Nanobody substitutions against an HMA domain-containing protein

The target is an HMA domain-containing protein from Pseudomonadota.

Target sequence: MITFHVNDMTCGHCAGLINKALKAIDDESKVTVDLERRLVSVVSTQSTIEDIRDAIAEAGYTPTSVEL

Starting nanobody, numbered sequentially: QVQLVESGGGLVQAGGSLRLSCAASGRTEGRVSDGWFRQAPGKEREFVAVVTVKLGIIDYAHSVKGRFTISRDNAKNTVYLQMNSLKPEDTAVYYCAVKVRGEGGRYEEYWGQGTQVTVSS

This is the structural model for those sequences.
């Protein structure tokens, strides 16, 4: 499980867009978005940490830390 | 520096359709997403639709899903909102917005002036 801090996801539509971006790179991933804690957690068999970070960035948000 | 100009708003009867346009000019480098938002009188601005530039990921507010379609014309640097099956509840000022990654990785949001959409019963 890979977890990013995304401090700039401050709105309800942020979670939906990030989830869709992560599903677009791996539709079998399990994505959890916690807006209160500003965390995005991903369980993926197909994607690297860099792939996941880049997808969050492509959605327009800033992933700043990684937990394994 | 991005300038946004919305057009296509107006008065329409319930069940009707409108197509909003948002023409962007100025710097396009670092643009990551285009979106539509709306604000009815006395209410907070709410999300309507968004499309990302590179991956083309699209999302909608639940209240408009199936009725509204966001799209882009890259040749004209323009984003559209096709609004079908309009309801009086869709009455609002509609704003387009773009998110741009600036220098140092900071995001900036640019907003248009808004276009009025009024749906009569």

All structures and effects on binding are computed predictions, untested by experiment.

The first trial combines D59N and K99N. Binder D59 forms a salt bridge with target K20, and binder K99 hydrogen-bonds to the backbone of target G60. The pair is predicted to loosen the binder's grip, so the starting design remains the current lead. No reliable binding pose emerges. Neutral asparagines may fail to sustain either interaction.

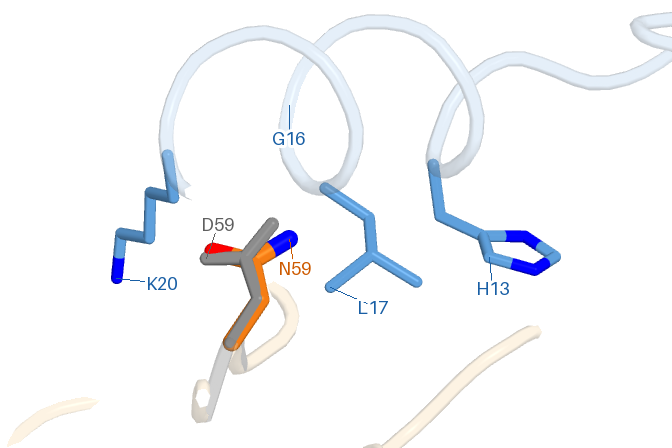
D59N, overlaid on the earlier pose near target L17 and K20, with the old side chain gray, the new one orange and target residues blue. Throughout, dashed lines are the polar contacts of just the one model drawn; some don't hold up in repeat predictions, and the text doesn't count them.

Trial 2 makes Y107M in CDR3, where the tyrosine rests against target G60 and Y61 and hydrogen-bonds to the backbones of A57 and Y61. This probably leaves the nanobody with much tighter predicted binding, and it is carried forward. Methionine keeps only the G60 contact, while binder V32 and T52 gain contacts with target E58 and A59, respectively. A slimmer, flexible side chain may let the other loops settle closer.

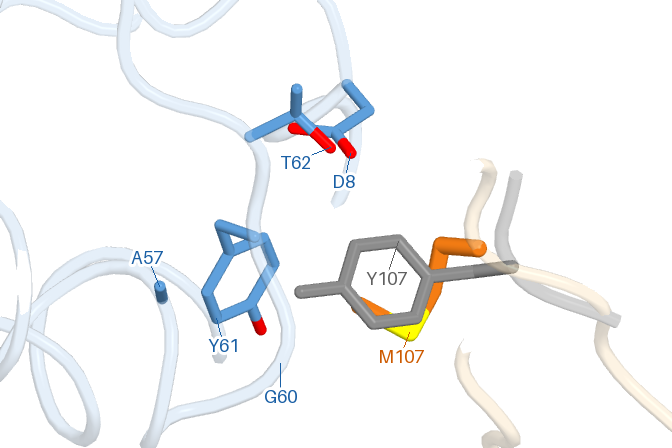
Y107M near target A57, G60 and Y61.

Trial 3 pairs V53G with I57L in CDR2. V53 has no steady contact, whereas I57 touches target L17, K20 and A21. The variant is predicted to rank far below the current lead. Binder G53 and T52 gain hydrogen bonds to the target backbone, but L57 retains only A21, and binder K54 and D59 stop packing against target E58 and K20. The lost packing may outweigh the new bonds.

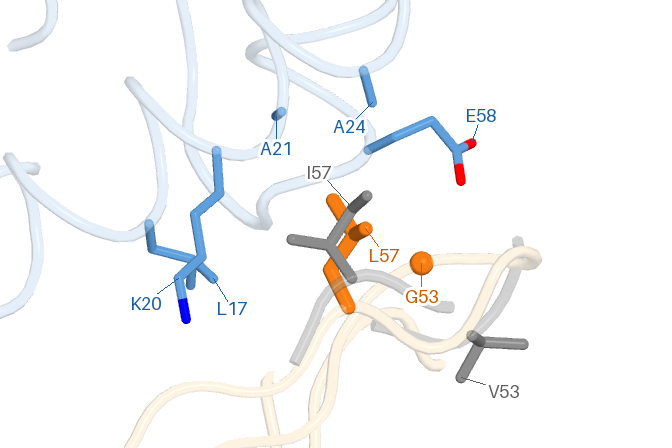
V53G and I57L with target L17, K20, A21 and E58.

Trial 4 introduces I57W and M107L, replacing the isoleucine on target L17, K20 and A21 and the methionine on target G60. Predicted binding worsens sharply. The complex cannot be modeled with confidence, so contacts offer no explanation, although tryptophan may be too bulky beside the target helix.

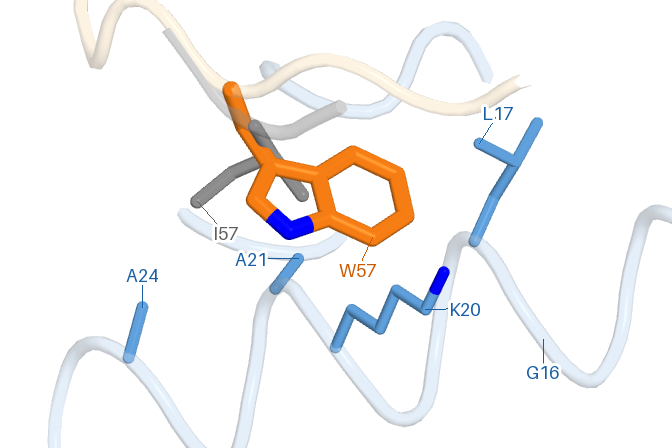
I57W near target L17, K20 and A21.

Trial 5 combines S33T, T52I, I57V and I58L. S33 has no steady contact, T52 touches target L17 and A59, I57 touches target L17, K20 and A21, and the I58 backbone hydrogen-bonds to K20. Once these substitutions are in the sequence, affinity is expected to be higher, and all four are kept. I52 now spans target L17, A21, E58 and A59, while binder T33 reaches A59 and binder L55 reaches A21. V57 touches only K20, and L58 preserves the backbone bond. Broader hydrophobic packing across the target helices plausibly helps, but no single substitution can be credited.

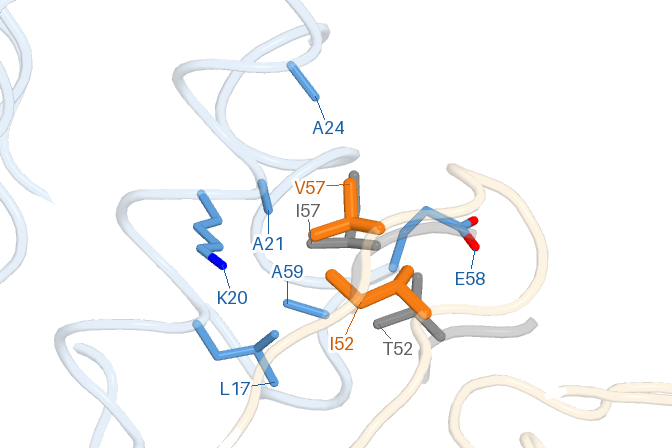
T52I and I57V with target L17, K20, A21, E58 and A59.

Trial 6 makes V53I and K54R. V53 has no steady partner, and K54 lies against target E58. The modeled interface is likely better than that of the current lead, and both substitutions are carried forward. I53 still makes no steady contact, while R54 adds a salt bridge to E58. Arginine's longer reach toward the carboxylate is a plausible cause, although it is not tested alone.

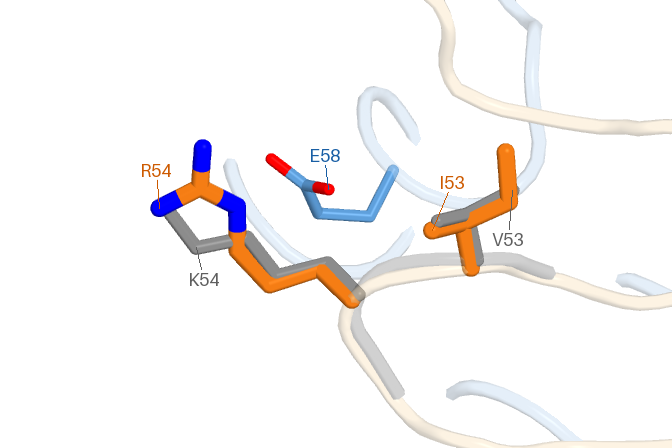
V53I and K54R near target E58.

Trial 7 alters the binder by V50W, I52F, D59T and M107T. V50 touches target L17, I52 spans both target helices, D59 pairs with target K20, and M107 rests on target G60. The predicted grip is greatly loosened, and no dependable pose is found. Two large aromatics may crowd L17, while threonine removes the charge facing K20.

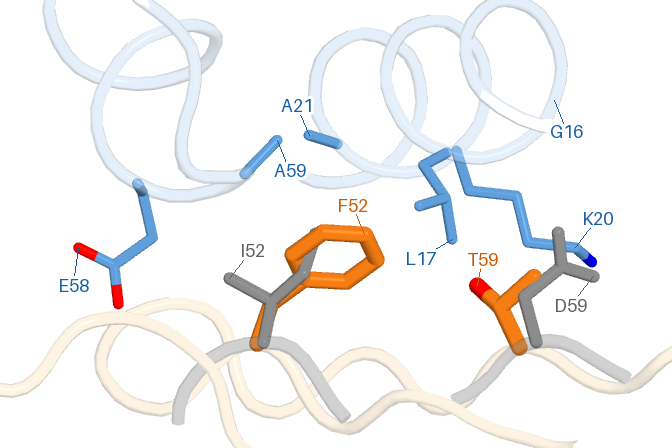
I52F and D59T near target L17, K20, A21 and A59.

Trial 8 makes E29D in CDR1, at a residue with no stable target contact. This leaves predicted binding about as tight, and the substitution is not kept. D29 also lacks a partner, consistent with a conservative change outside the interface.

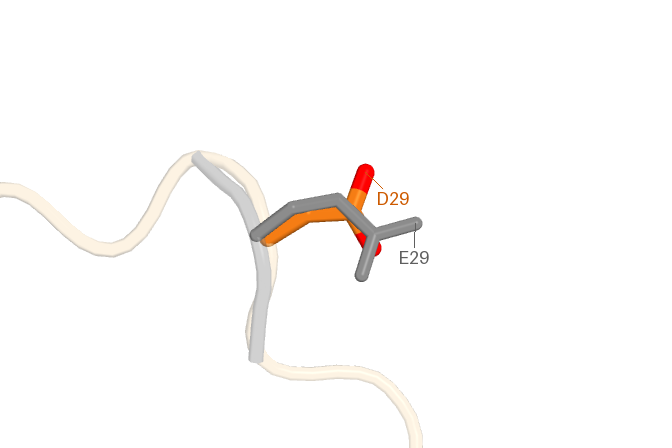
E29D, with no target residue close enough to be drawn.

Trial 9 introduces G104S at a CDR3 glycine that has no lasting contact with the target. The variant is expected to rank alongside the current lead, which is retained. Serine finds no partner either, which probably explains the lack of effect.

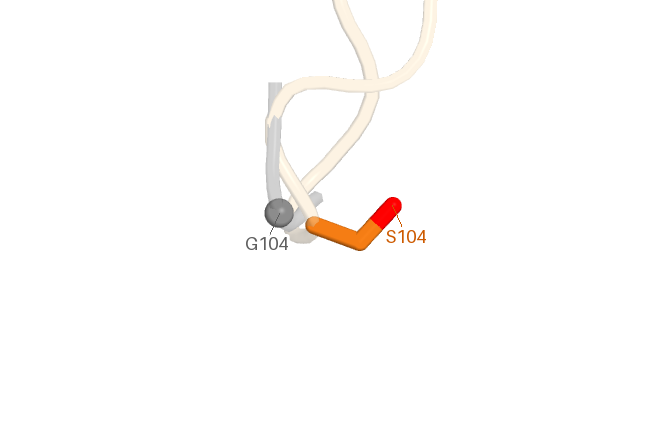
G104S, with no target residue near enough to appear.

Trial 10 tests K99Y, replacing the lysine that lies against target G60 and hydrogen-bonds to its backbone. Computed binding worsens greatly. Tyrosine still touches G60 but loses the bond. Binder T33 trades its contact with target A59 for a hydrogen bond to the E58 backbone, and binder F37 and I52 lose target H13 and A21, respectively. The ring apparently cannot replace lysine's flexible donor and may shift the whole binder.

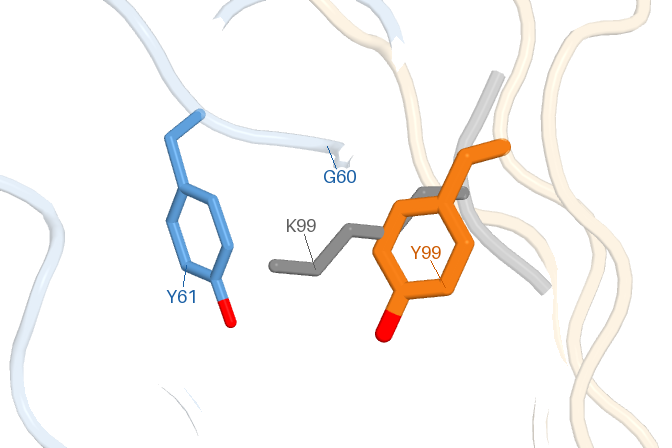
K99Y near target G60 and Y61.

Trial 11 combines V32P, I52L, L58V and K99L. V32 grazes target A57, E58 and G60, I52 spans both helices, and L58 and K99 hydrogen-bond to target K20 and G60, respectively. The modeled interface is likely far worse than that of the current lead. Both hydrogen bonds disappear, and L52 keeps only target L17 and A59. Binder P32, T33 and M107 gain contacts with E58, but binder L55 leaves it, T33 leaves A59, and F37 leaves target H13. Losing the two bonds along with this packing probably outweighs the gains.

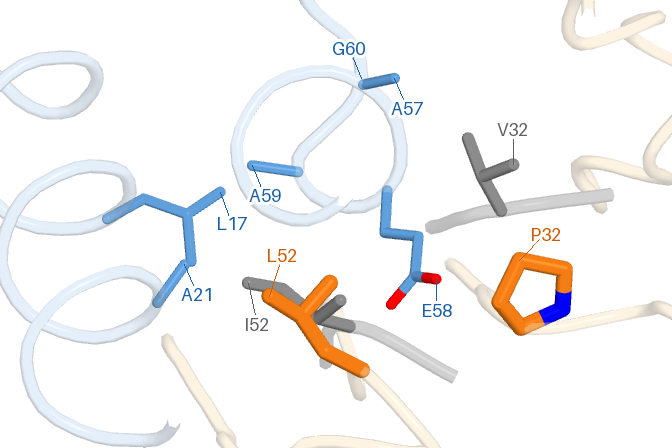
I52L and V32P with target L17, A21, E58 and A59.

Trial 12 makes V57W alone, where valine sits against target K20. Once tryptophan is in the sequence, affinity is expected to be much lower. No credible pose results, as in trial 4, which suggests that this position has too little room for an indole ring.

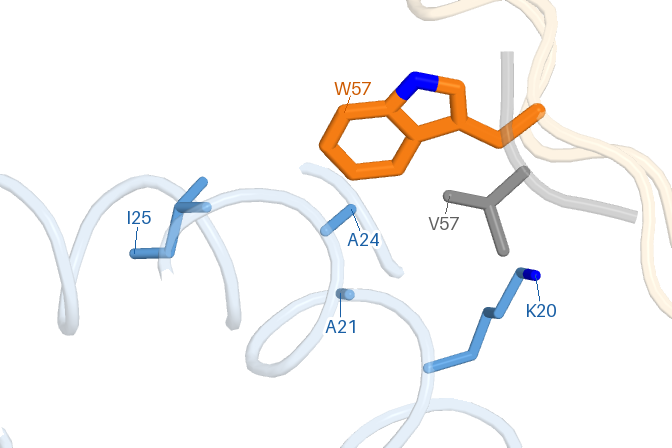
V57W near target K20, A21, A24 and I25.

Trial 13 alters the binder by V32R, L55F, D59F and K99Y. V32 only brushes the target, L55 touches target A21 and E58, D59 pairs with target K20, and K99 bonds to target G60. The predicted grip is much weaker, and the binder cannot be placed reliably. K99Y, already harmful alone, may be enough to explain this, and phenylalanine at 59 cannot form a salt bridge.

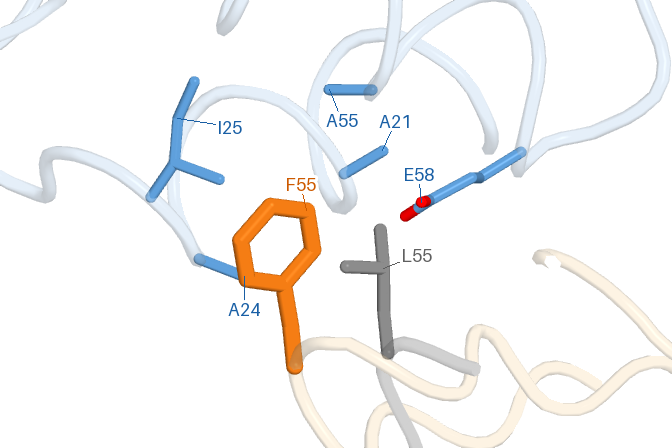
L55F near target A21, A24, I25, A55 and E58.

Trial 14 combines V50S, L55F, D59G and R101L. V50 touches target L17, L55 touches target A21 and E58, and D59 and R101 form salt bridges with target K20 and E58, respectively. These substitutions are predicted to leave the nanobody binding far less tightly. F55 extends to target A24, I25 and A55, but S50, G59 and L101 hardly reach the target, and binder I52 loses A21 and E58. The larger aromatic footprint apparently cannot make up for two salt bridges and the lost central packing.

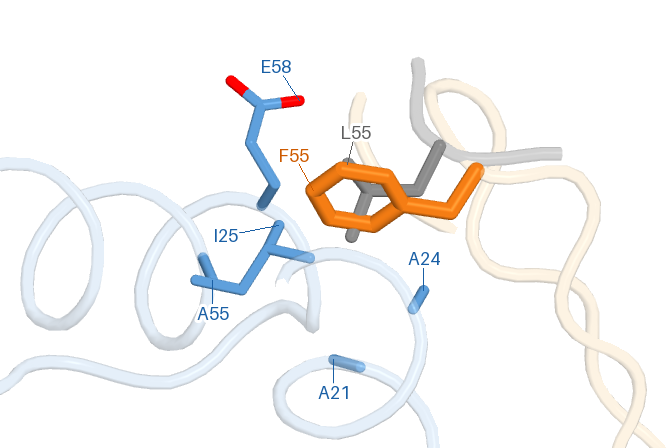
L55F with target A21, A24, I25, A55 and E58.

Trial 15 pairs I52G with L58G. I52 contacts target L17, A21, E58 and A59, and the L58 backbone bonds to target K20. The variant is predicted to rank far below the current lead and yields no trustworthy pose. Removing both side chains probably leaves a cavity at the interface and makes CDR2 more flexible.

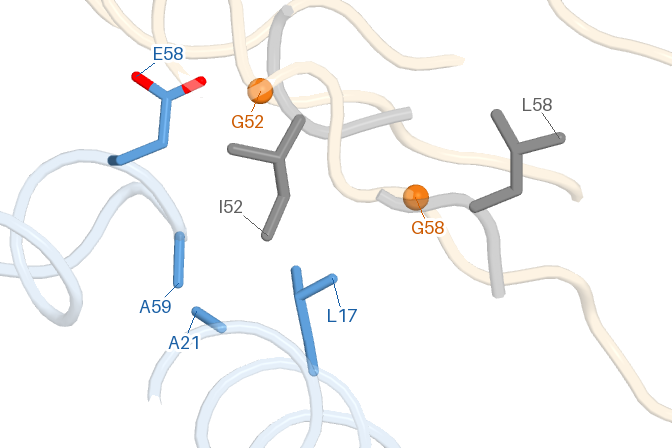
I52G and L58G near target L17, A21, E58 and A59.

Trial 16 makes R54F and L55V. R54 forms a salt bridge with target E58, and L55 rests on target A21 and E58. Computed binding worsens substantially. F54 still lies against E58 but offers no charge, while V55 loses A21 and only skims E58. Both the missing charge and the shorter reach may contribute.

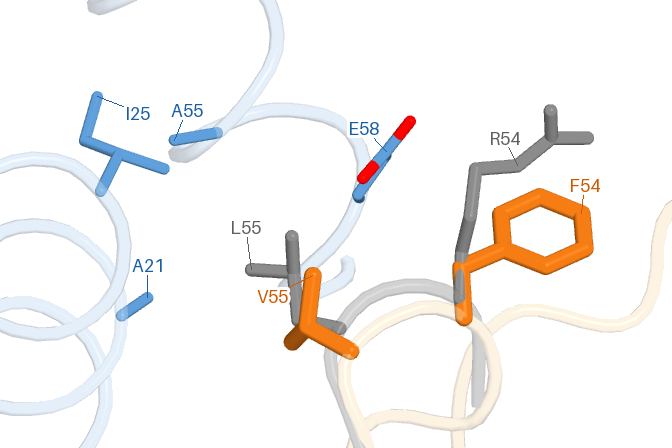
R54F and L55V near target A21, I25, A55 and E58.

Trial 17 pairs I52F with D59E, replacing the isoleucine on target L17, A21, E58 and A59 and the aspartate paired with target K20. The modeled interface is likely much worse than that of the current lead. F52 shifts to K20, A21 and A59, and E59 touches K20 without a salt bridge. Binder R54 also loses its bridge to E58, binder F47 moves from target H13 to L17, and binder V57 moves from K20 to target A24. The larger side chains seem to push the binder out of register even though charge is conserved.

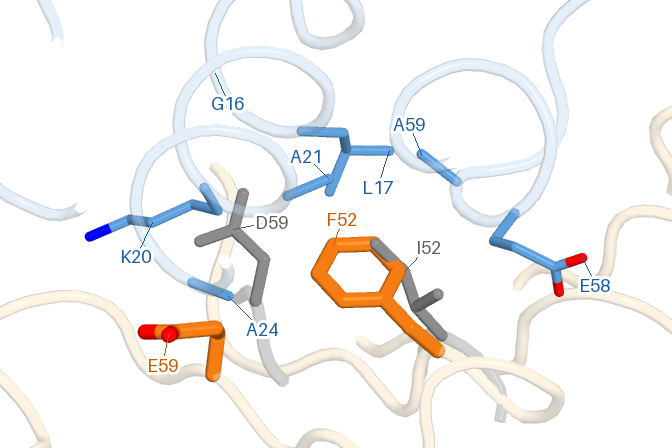
I52F and D59E with target L17, K20, A21, E58 and A59.

The best design is the one from trial 6, carrying S33T, T52I, V53I, K54R, I57V, I58L and Y107M. It is predicted to bind far better than the starting nanobody.

Final sequence: QVQLVESGGGLVQAGGSLRLSCAASGRTEGRVTDGWFRQAPGKEREFVAVVIIRLGVLDYAHSVKGRFTISRDNAKNTVYLQMNSLKPEDTAVYYCAVKVRGEGGRMEEYWGQGTQVTVSS

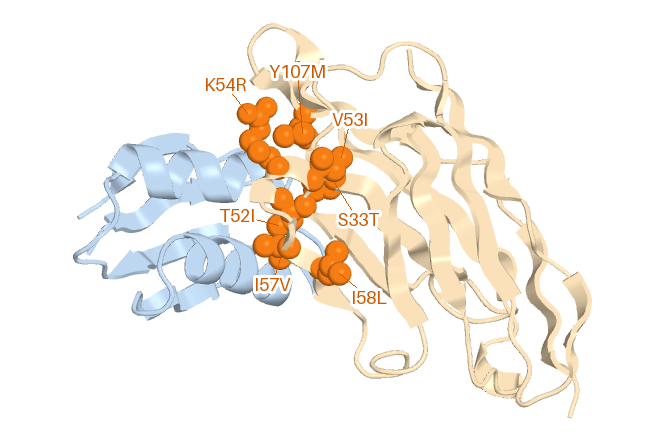
The final complex, with the target pale blue, the binder pale orange and the side chains that differ from the start as orange spheres.

The predictions favor a closely fitted hydrophobic center bordered by complementary charges. Isoleucine at binder position 52 spans target L17, A21, E58 and A59, supported by binder V50, L55 and a compact V57, while framework F37 and F47 rest on target H13. Aspartate at binder position 59 and the backbone at 58 hold target K20, and arginines at 54 and 101 pair with target E58. At target G60, the models prefer a hydrogen-bonding lysine at 99 and methionine over tyrosine at 107. Small changes at 29 and 104 make little predicted difference.

The clearest choices to avoid are tryptophan at 57 and tyrosine at 99, each unfavorable alone. With less certainty about individual causes, the combined trials also argue against phenylalanine, leucine or glycine at 52, and against substitutions that give up the salt bridges to target K20 and E58.